A binder for this site on a bacterial four helix bundle protein has to cover aromatic and aliphatic side chains while accommodating the arginine, lysine and acidic residues that lie among them. The candidates described here are variants of a 79-residue minibinder, each compared with the working design, the best one at that point. All structures and effects on binding come from computational prediction, and none has been measured.

Target sequence, which may be one domain of the protein: MATVERFEDLEIWKLARELVNMIYEVTSDNKFAKDYGLKDQIRRSSVSIMNNIAEGFESRTVKRFINYLGQAKASCGETRSVCYVALDCNYIDQEKFKKLYTLSTKISGKIKRFIDYLENYDSNDRIKEAMVEYKSC

Starting binder sequence: SDNERRIAALEKEANELIAAILANEKYKDSLVDQLKAAPGDDGRRAELLKMIDATKQKVPDLINEFLAVIDAIHEARAQ

Predicted complex (target, then binder):
Amino acid sequence: MATVERFEDLEIWKLARELVNMIYEVTSDNKFAKDYGLKDQIRRSSVSIMNNIAEGFESRTVKRFINYLGQAKASCGETRSVCYVALDCNYIDQEKFKKLYTLSTKISGKIKRFIDYLENYDSNDRIKEAMVEYKSC
Amino acid sequence: SDNERRIAALEKEANELIAAILANEKYKDSLVDQLKAAPGDDGRRAELLKMIDATKQKVPDLINEFLAVIDAIHEARAQ
């Protein structure tokens, strides 16, 4: 592929890749590996984080980027939610759970702050007179 | 306060970076339009393709810098 855009250089994509690697590591362990349904669900949701960040980067408009980032954030939530099930079933210990929780929350928080700034900027283009006048005071 | 001045400076930087990201995208789109308007001019087309490539290569660095700045704002507000 002759693409010149490099989503691989995005730190938030690298963090998502790190989370996916951790998910594949823990879901390959004896107990978790045998729960095929839960394993498949958390692997898919974690990979979706990476993919939506990459697709958002490849999009051509801020609106599409925000939408893909929102989907990535939702996938972070799904991944974190399944981590609680894995903890309760004793598929992962508290130490592994904390690592997964911390990384998924870090990614989710960065995505949320990015979306918030993008939405505030886009919104200003549409109601600029009212917003500029208010801020000028 | 020093913390309030730091937050204000960081917010200015974040706004400048988001504006730069969007301006870079708009500049890329104008180069694509120029490419469409130059069929058969191989030299001009090659030059435009190089310029388009350069605009694409800037985007990850701008986004990473922006994300670092908004992280700094978040941490400063937590203190």
């Amino acid at each position: 592929m002759a693409t010149v855009e490099r989503f691989e250089d995005l730190e938030i994509w690298k963090l998502a890749r790190e989370l996916v690697n951790m998910i594949y590591e823990v879901t390959s362990d004896n107990k978790f590996a045998k729960d095929y349904g839960l394993k498949d669900q958390i692997r898919r949701s974690s990979v979706s984080i990476m993919n939506n960040i990459a697709e958002g980067f490849e999009s051509r408009t801020v609106k599409r980027f925000i939408n893909y980032l929102g989907q990535a954030k939702a996938s972070c939530g799904e991944t974190r939610s399944v981590c609680y099930v894995a903890l309760d079933c004793n598929y992962i210990d508290q130490e592994k759970f904390k690592k997964l929780y911390t990384l998924s929350t870090k990614i989710s928080g960065k995505i949320k702050r990015f979306i918030d700034y993008l939405e505030n900027y886009d919104s200003n283009d549409r109601i600029k007179e009212a917003m500029v006048e208010y801020k000028s005071c | 306060s020093d913390n309030e001045r730091r937050i204000a400076a960081l917010e200015k930087e974040a706004n400048e970076l988001i504006a730069a990201i969007l301006a870079n995208e708009k500049y890329k789109d104008s180069l694509v339009d120029q490419l469409k308007a130059a069929p058969g001019d191989d030299g001009r087309r090659a030059e435009l393709l190089k310029m388009i490539d350069a605009t694409k290569q800037k985007v990850p660095d701008l986004i990473n810098e922006f994300l670092a700045v908004i992280d700094a704002i978040h941490e400063a507000r937590a203190q």

In the starting model, helix 2 of the binder supplies most of the interface. Its Val59, Pro60, Ile63, Phe66, Leu67 and Ile70 lie along a target surface that includes Leu10, Ile12, Phe57, Phe114 and Tyr117. Binder Asn64 hydrogen bonds to the target backbone at Asp9 and Glu11, and binder Asp71 pairs with target Lys110 and Arg113. From binder helix 1, Ala14, Ile18 and Leu22 together cover target Val62, Tyr117, Leu118 and Tyr121, while binder Asp29 forms a salt bridge with target Arg60.

The first candidate carries P60K in helix 2, and its predicted binding is weaker. The proline rests against target Arg6, Asp9 and Phe57, whereas the lysine variant cannot be placed reliably on the target. A long, positive side chain may be hard to accommodate so near target Arg6.

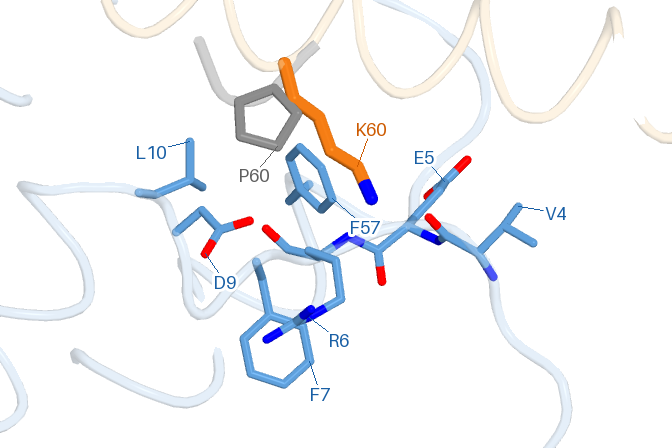
P60K overlaid on the earlier design's pose near target Arg6, Asp9 and Phe57, with the old side chain in gray, the new one in orange and target residues in blue. Each close-up shows one of several predicted models, with close polar atoms joined by dashes; the text goes by what most predictions agree on, which may be fewer bonds.

D71R, further along helix 2, also weakens predicted binding. The aspartate forms salt bridges with target Lys110 and Arg113, and with arginine no dependable complex emerges. Reversing the charge probably turns attraction to this basic pair into repulsion.

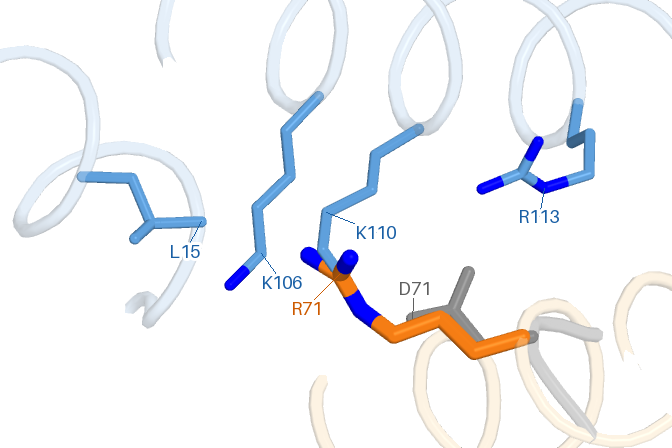
D71R overlaid on the earlier design's pose, with target Leu15, Lys106, Lys110 and Arg113.

With L67K in helix 2, predicted binding is weaker. The leucine sits against target Ile12 and Phe114, but the position of the variant is uncertain. Lysine would presumably have to shed water from its charged tip to occupy this nonpolar patch.

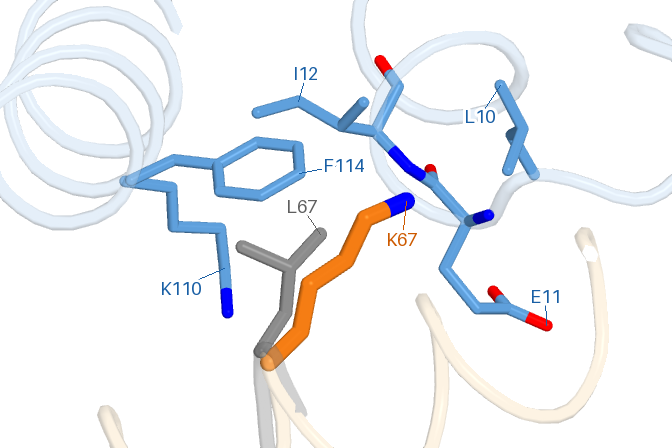
L67K overlaid on the earlier design's pose, beside target Ile12, Lys110 and Phe114.

The change P60H gives weaker predicted binding. No well-defined arrangement replaces the proline's contacts with target Arg6, Asp9 and Phe57. Taken with the lysine result, this suggests that large polar side chains fit poorly here.

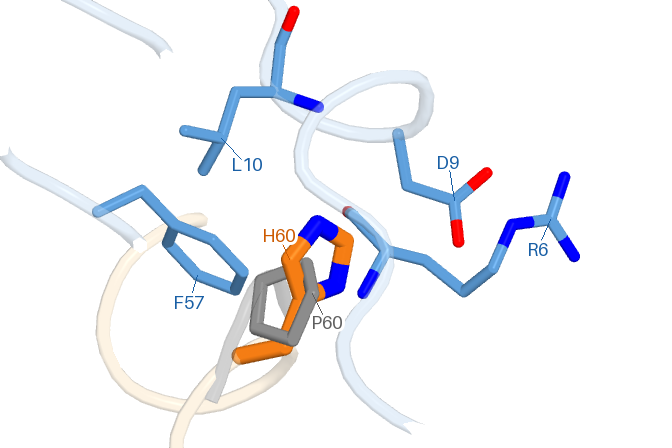
P60H overlaid on the earlier design's pose, with target Arg6, Asp9, Leu10 and Phe57.

Predicted binding is weaker for I70F, in helix 2. The isoleucine lies against target Arg113 and Tyr117, and the phenylalanine variant is modelled with too little certainty to assign contacts. A rigid aromatic ring may be too bulky for the space beside these target side chains.

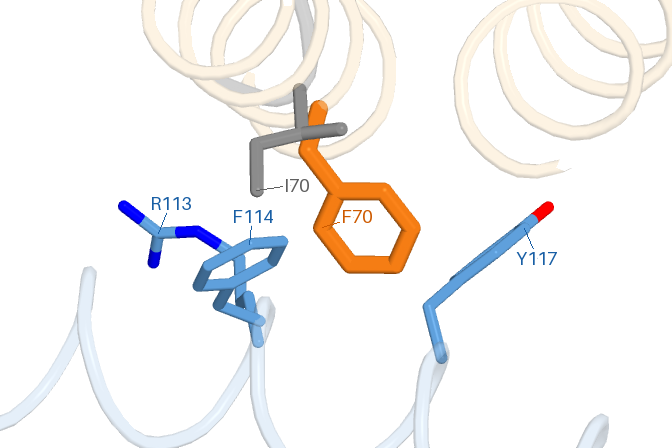
I70F with target Arg113, Phe114 and Tyr117.

I63M, in the middle of the helix 2 binding face, leaves predicted binding weaker. The isoleucine nestles among target Leu10, Phe57 and Phe114, while the methionine variant has no trustworthy placement. Both residues are hydrophobic, so the compact, branched shape of isoleucine may be what suits this spot.

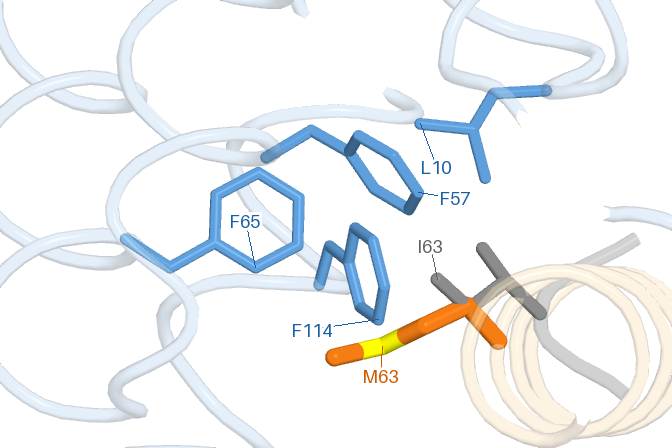
I63M among target Leu10, Phe57, Phe65 and Phe114.

The D71L candidate is predicted to bind more weakly, and the starting sequence remains the working design. Leucine cannot reproduce the aspartate's salt bridges to target Lys110 and Arg113, and the binding mode is left unresolved. Since a neutral and a positive replacement both fare worse, the negative charge itself probably matters.

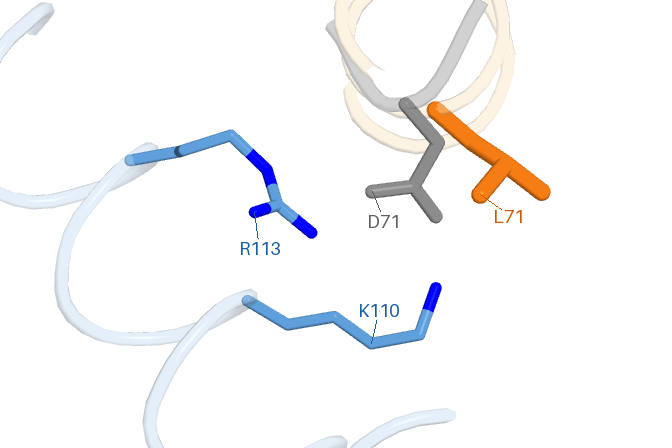
D71L overlaid on the earlier design's pose, facing target Lys110 and Arg113.

E25F, in helix 1, makes predicted binding much stronger and is carried forward. The glutamate has no persistent contact with the target, whereas the phenylalanine lies against target loop residues Arg60 and Thr61 and the adjoining helical Val62 and Phe65. The binder also shifts, bringing its Ile18 onto target Tyr117 and its Val32 onto target Arg60. The gain could reflect the new packing, the removal of an unpaired charge near nonpolar surface, or the shift, and this candidate does not separate them.

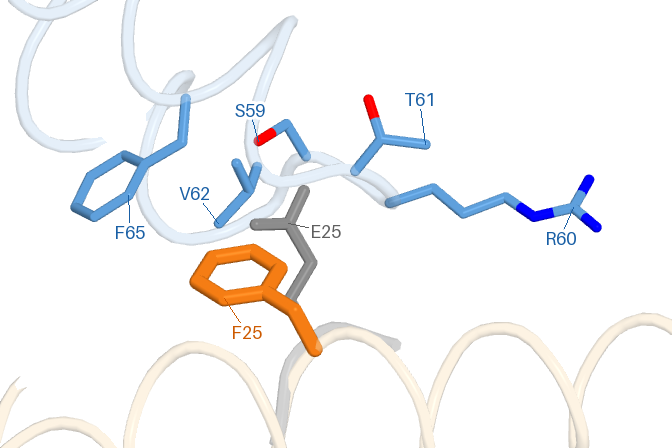
E25F with the old binder overlaid on the new pose, beside target Ser59, Arg60, Thr61, Val62 and Phe65.

Adding D61N in helix 2 leaves predicted binding about the same, and the change is not kept. The aspartate lies near the similarly charged target Glu5, and the asparagine makes no lasting contact. Any repulsion relieved here appears to be minor.

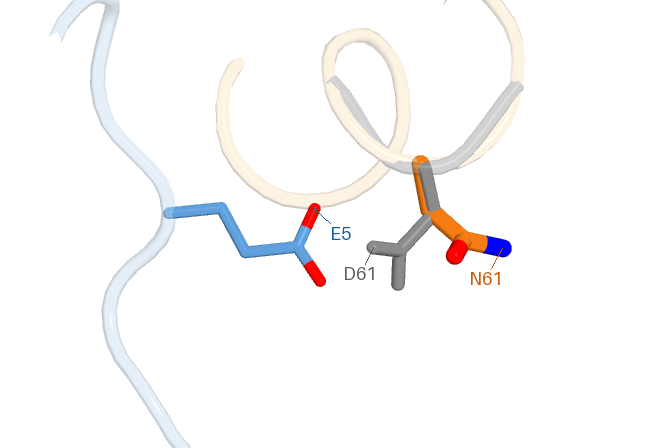
D61N with target Glu5.

With I70S, predicted binding is stronger, and the serine joins the working design. Packing of the isoleucine against target Arg113 and Tyr117 gives way to a hydrogen bond with Arg113. Nearby, binder Leu67 gains contact with target Lys110 and loses it with target Phe114. A polar partner may suit the target arginine better than a large hydrophobic one, which would also fit the I70F result.

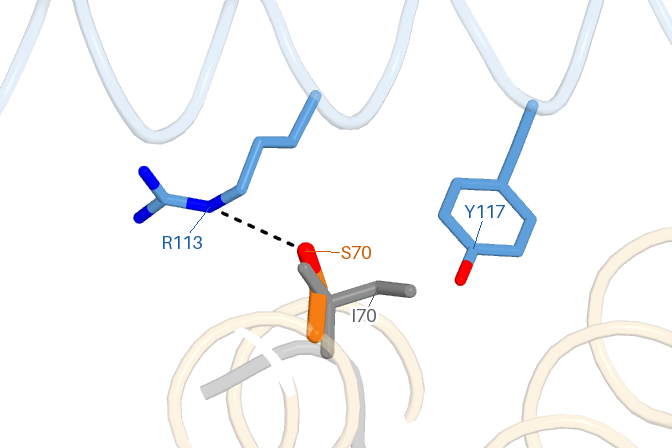
I70S beside target Arg113 and Tyr117.

K26R, in helix 1, has no clear effect on predicted binding, so the lysine stays. It only grazes target Glu129, and the arginine finds no consistent partner, suggesting a peripheral position. Binder Pro60 loses its contact with target Asp9 at no evident cost.

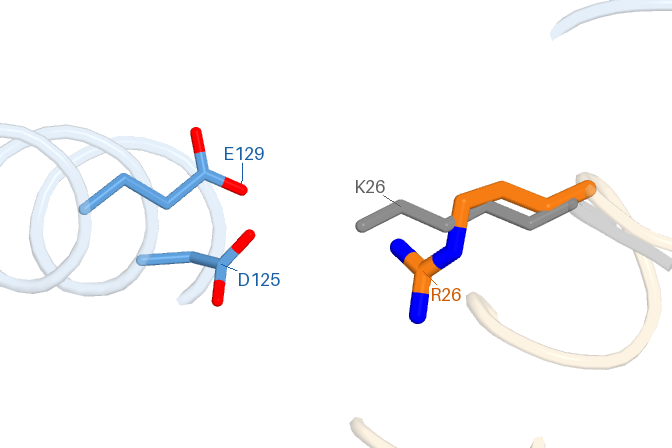
K26R with target Asp125 and Glu129.

Predicted binding is essentially unchanged by F25T. In the working design the phenylalanine covers target Arg60, Thr61 and Phe65, while the threonine has no stable contact. Binder Asn15 gains contact with target Tyr117, but binder Ile21, Lys28 and Ile63 lose theirs with target Phe114, the Ser59 backbone and Phe65, respectively. The contacts do not explain why these losses are tolerated. The large effect of E25F may therefore owe more to removing glutamate than to adding the ring, although the two comparisons also differ at binder position 70. The working design retains Phe25.

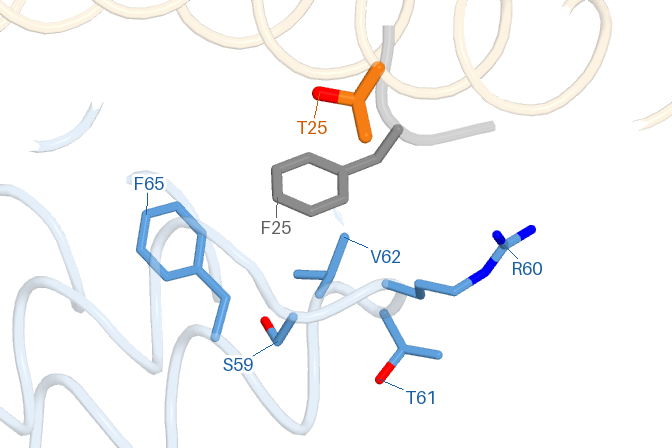
F25T alongside target Ser59, Arg60, Thr61, Val62 and Phe65.

The helix 2 change F66H yields similar predicted binding and is not adopted. Histidine rests on target Phe114 and Tyr117 as the phenylalanine does, and binder Leu67 regains contact with target Phe114. Either flat ring seems able to cover this aromatic surface.

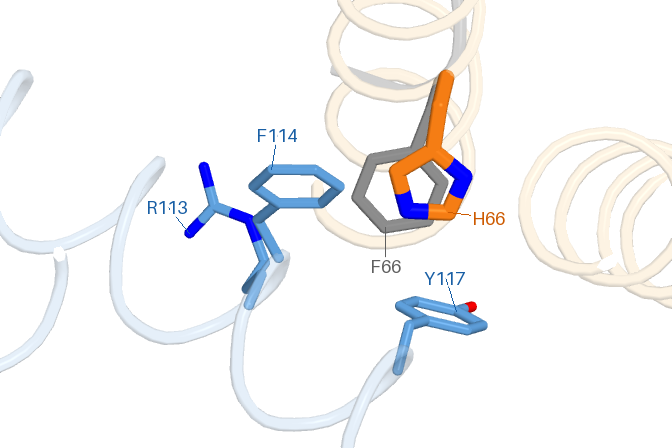
F66H with target Arg113, Phe114 and Tyr117.

For S70E, predicted binding stays level with the working design, which keeps serine. In place of the serine's hydrogen bond, the glutamate forms a salt bridge with target Arg113 and lies against both that residue and target Tyr117. Binder Glu11 loses its hydrogen bond to target Tyr117, and binder Leu67 no longer meets target Lys110. These gains and losses may offset each other, with either polar residue serving as a partner for the arginine.

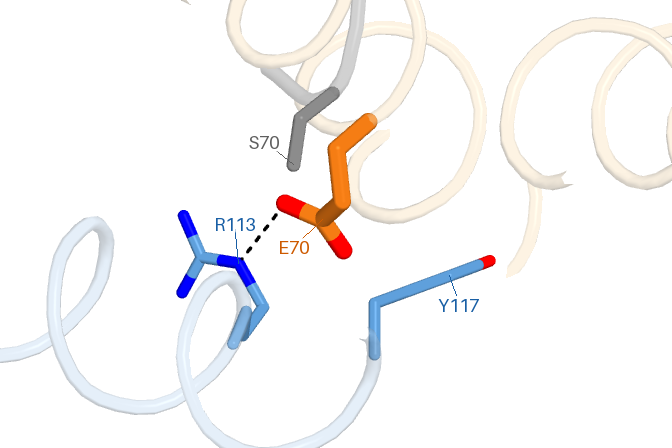
S70E next to target Arg113 and Tyr117.

K56R, in helix 2, makes little difference to predicted binding and is set aside. The lysine brushes target Glu5, Phe57 and Glu58, and the arginine makes similarly faint contact with Glu5 and Phe57. Binder Pro60 loses contact with target Asp9. Keeping the same charge at a lightly engaged position plausibly alters little.

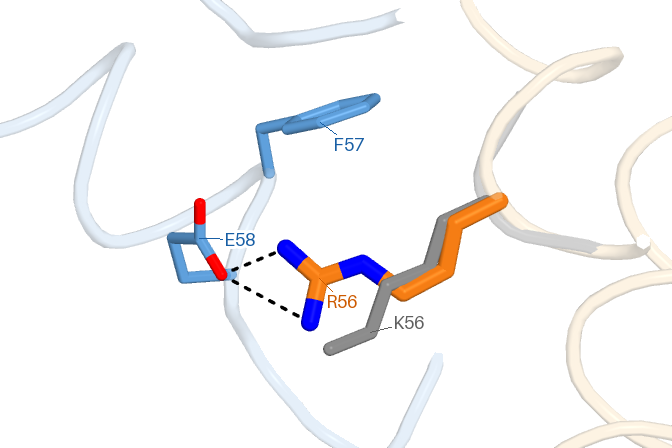
K56R with target Phe57 and Glu58.

P60V strengthens predicted binding and enters the working design. Before the change, the proline meets target Glu5, Asp9 and Phe57, and afterwards the valine meets target Arg6, Asp9, Leu10 and Phe57. Binder Phe25 also reaches target Ser59 and binder Gln57 reaches target Arg6, while binder Ile21 parts from target Phe114. Valine may fill this space without the size or polarity of lysine and histidine, which were tried in the starting design. It also restores the backbone NH that proline lacks, but so do those two residues, so that alone is unlikely to explain the gain.

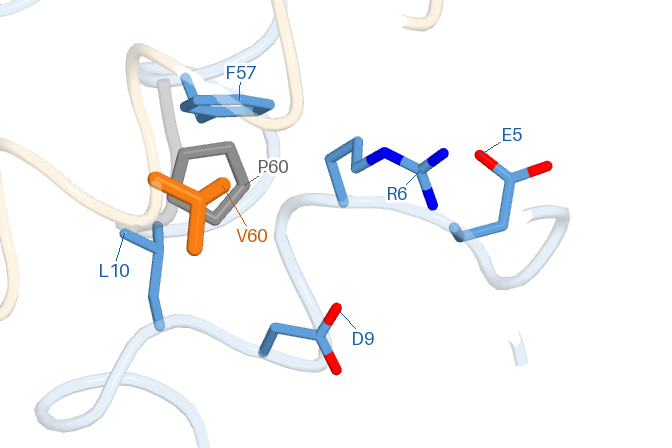
P60V among target Glu5, Arg6, Asp9, Leu10 and Phe57.

With V59I at the neighboring binder position, predicted binding is about the same, and valine is retained. Both side chains rest on target Phe57, and binder Phe25 loses contact with target Ser59 in the variant. The extra carbon appears to add nothing useful.

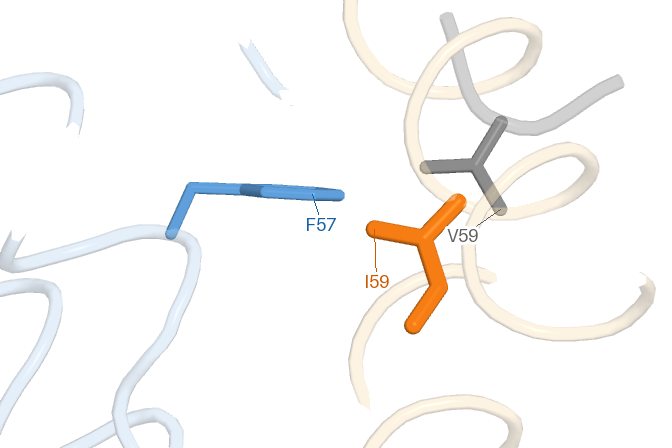
V59I with target Phe57.

The best design in the series combines E25F, P60V and I70S. Its predicted binding is much stronger than that of the starting design, and its interface is modelled with confidence.

Final binder sequence: SDNERRIAALEKEANELIAAILANFKYKDSLVDQLKAAPGDDGRRAELLKMIDATKQKVVDLINEFLAVSDAIHEARAQ

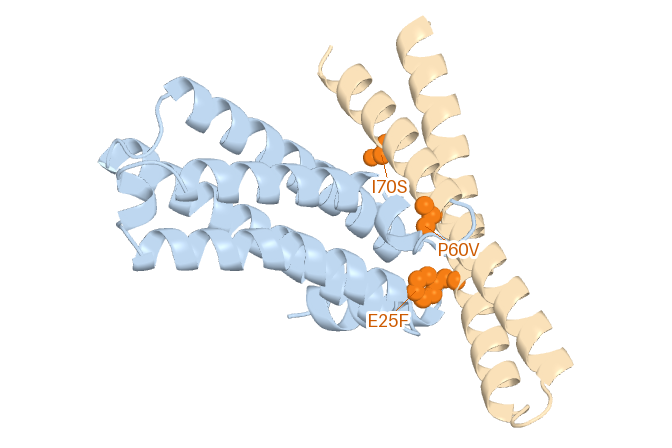
The whole final complex, with the target in pale blue, the binder in pale orange and the side chains introduced by E25F, P60V and I70S as orange spheres.

For this target, the predictions favor a binder whose helix 2 lays compact, branched hydrophobic side chains across target Leu10, Ile12, Phe57, Phe65 and Phe114. Valine is preferred at binder position 60, isoleucine at 63 and leucine at 67, while 59 accepts valine or isoleucine and 66 accepts phenylalanine or histidine. Beside this strip, the predictions favor binder Asp71 opposite target Lys110 and Arg113, and serine or glutamate at binder position 70 as a polar partner for the same arginine. On binder helix 1, position 25 does about equally well with phenylalanine or threonine, both uncharged. The final model also includes packing by binder Ile18 and Leu22, hydrogen bonds from binder Asn64 to the target backbone, and salt bridges from binder Asp29 and Asp33 to target Arg60, although no candidate tests these. The binder residues that the predictions disfavor are glutamate at 25, lysine or histidine at 60, methionine at 63, lysine at 67, large hydrophobic side chains at 70, and arginine or leucine in place of the acid at 71.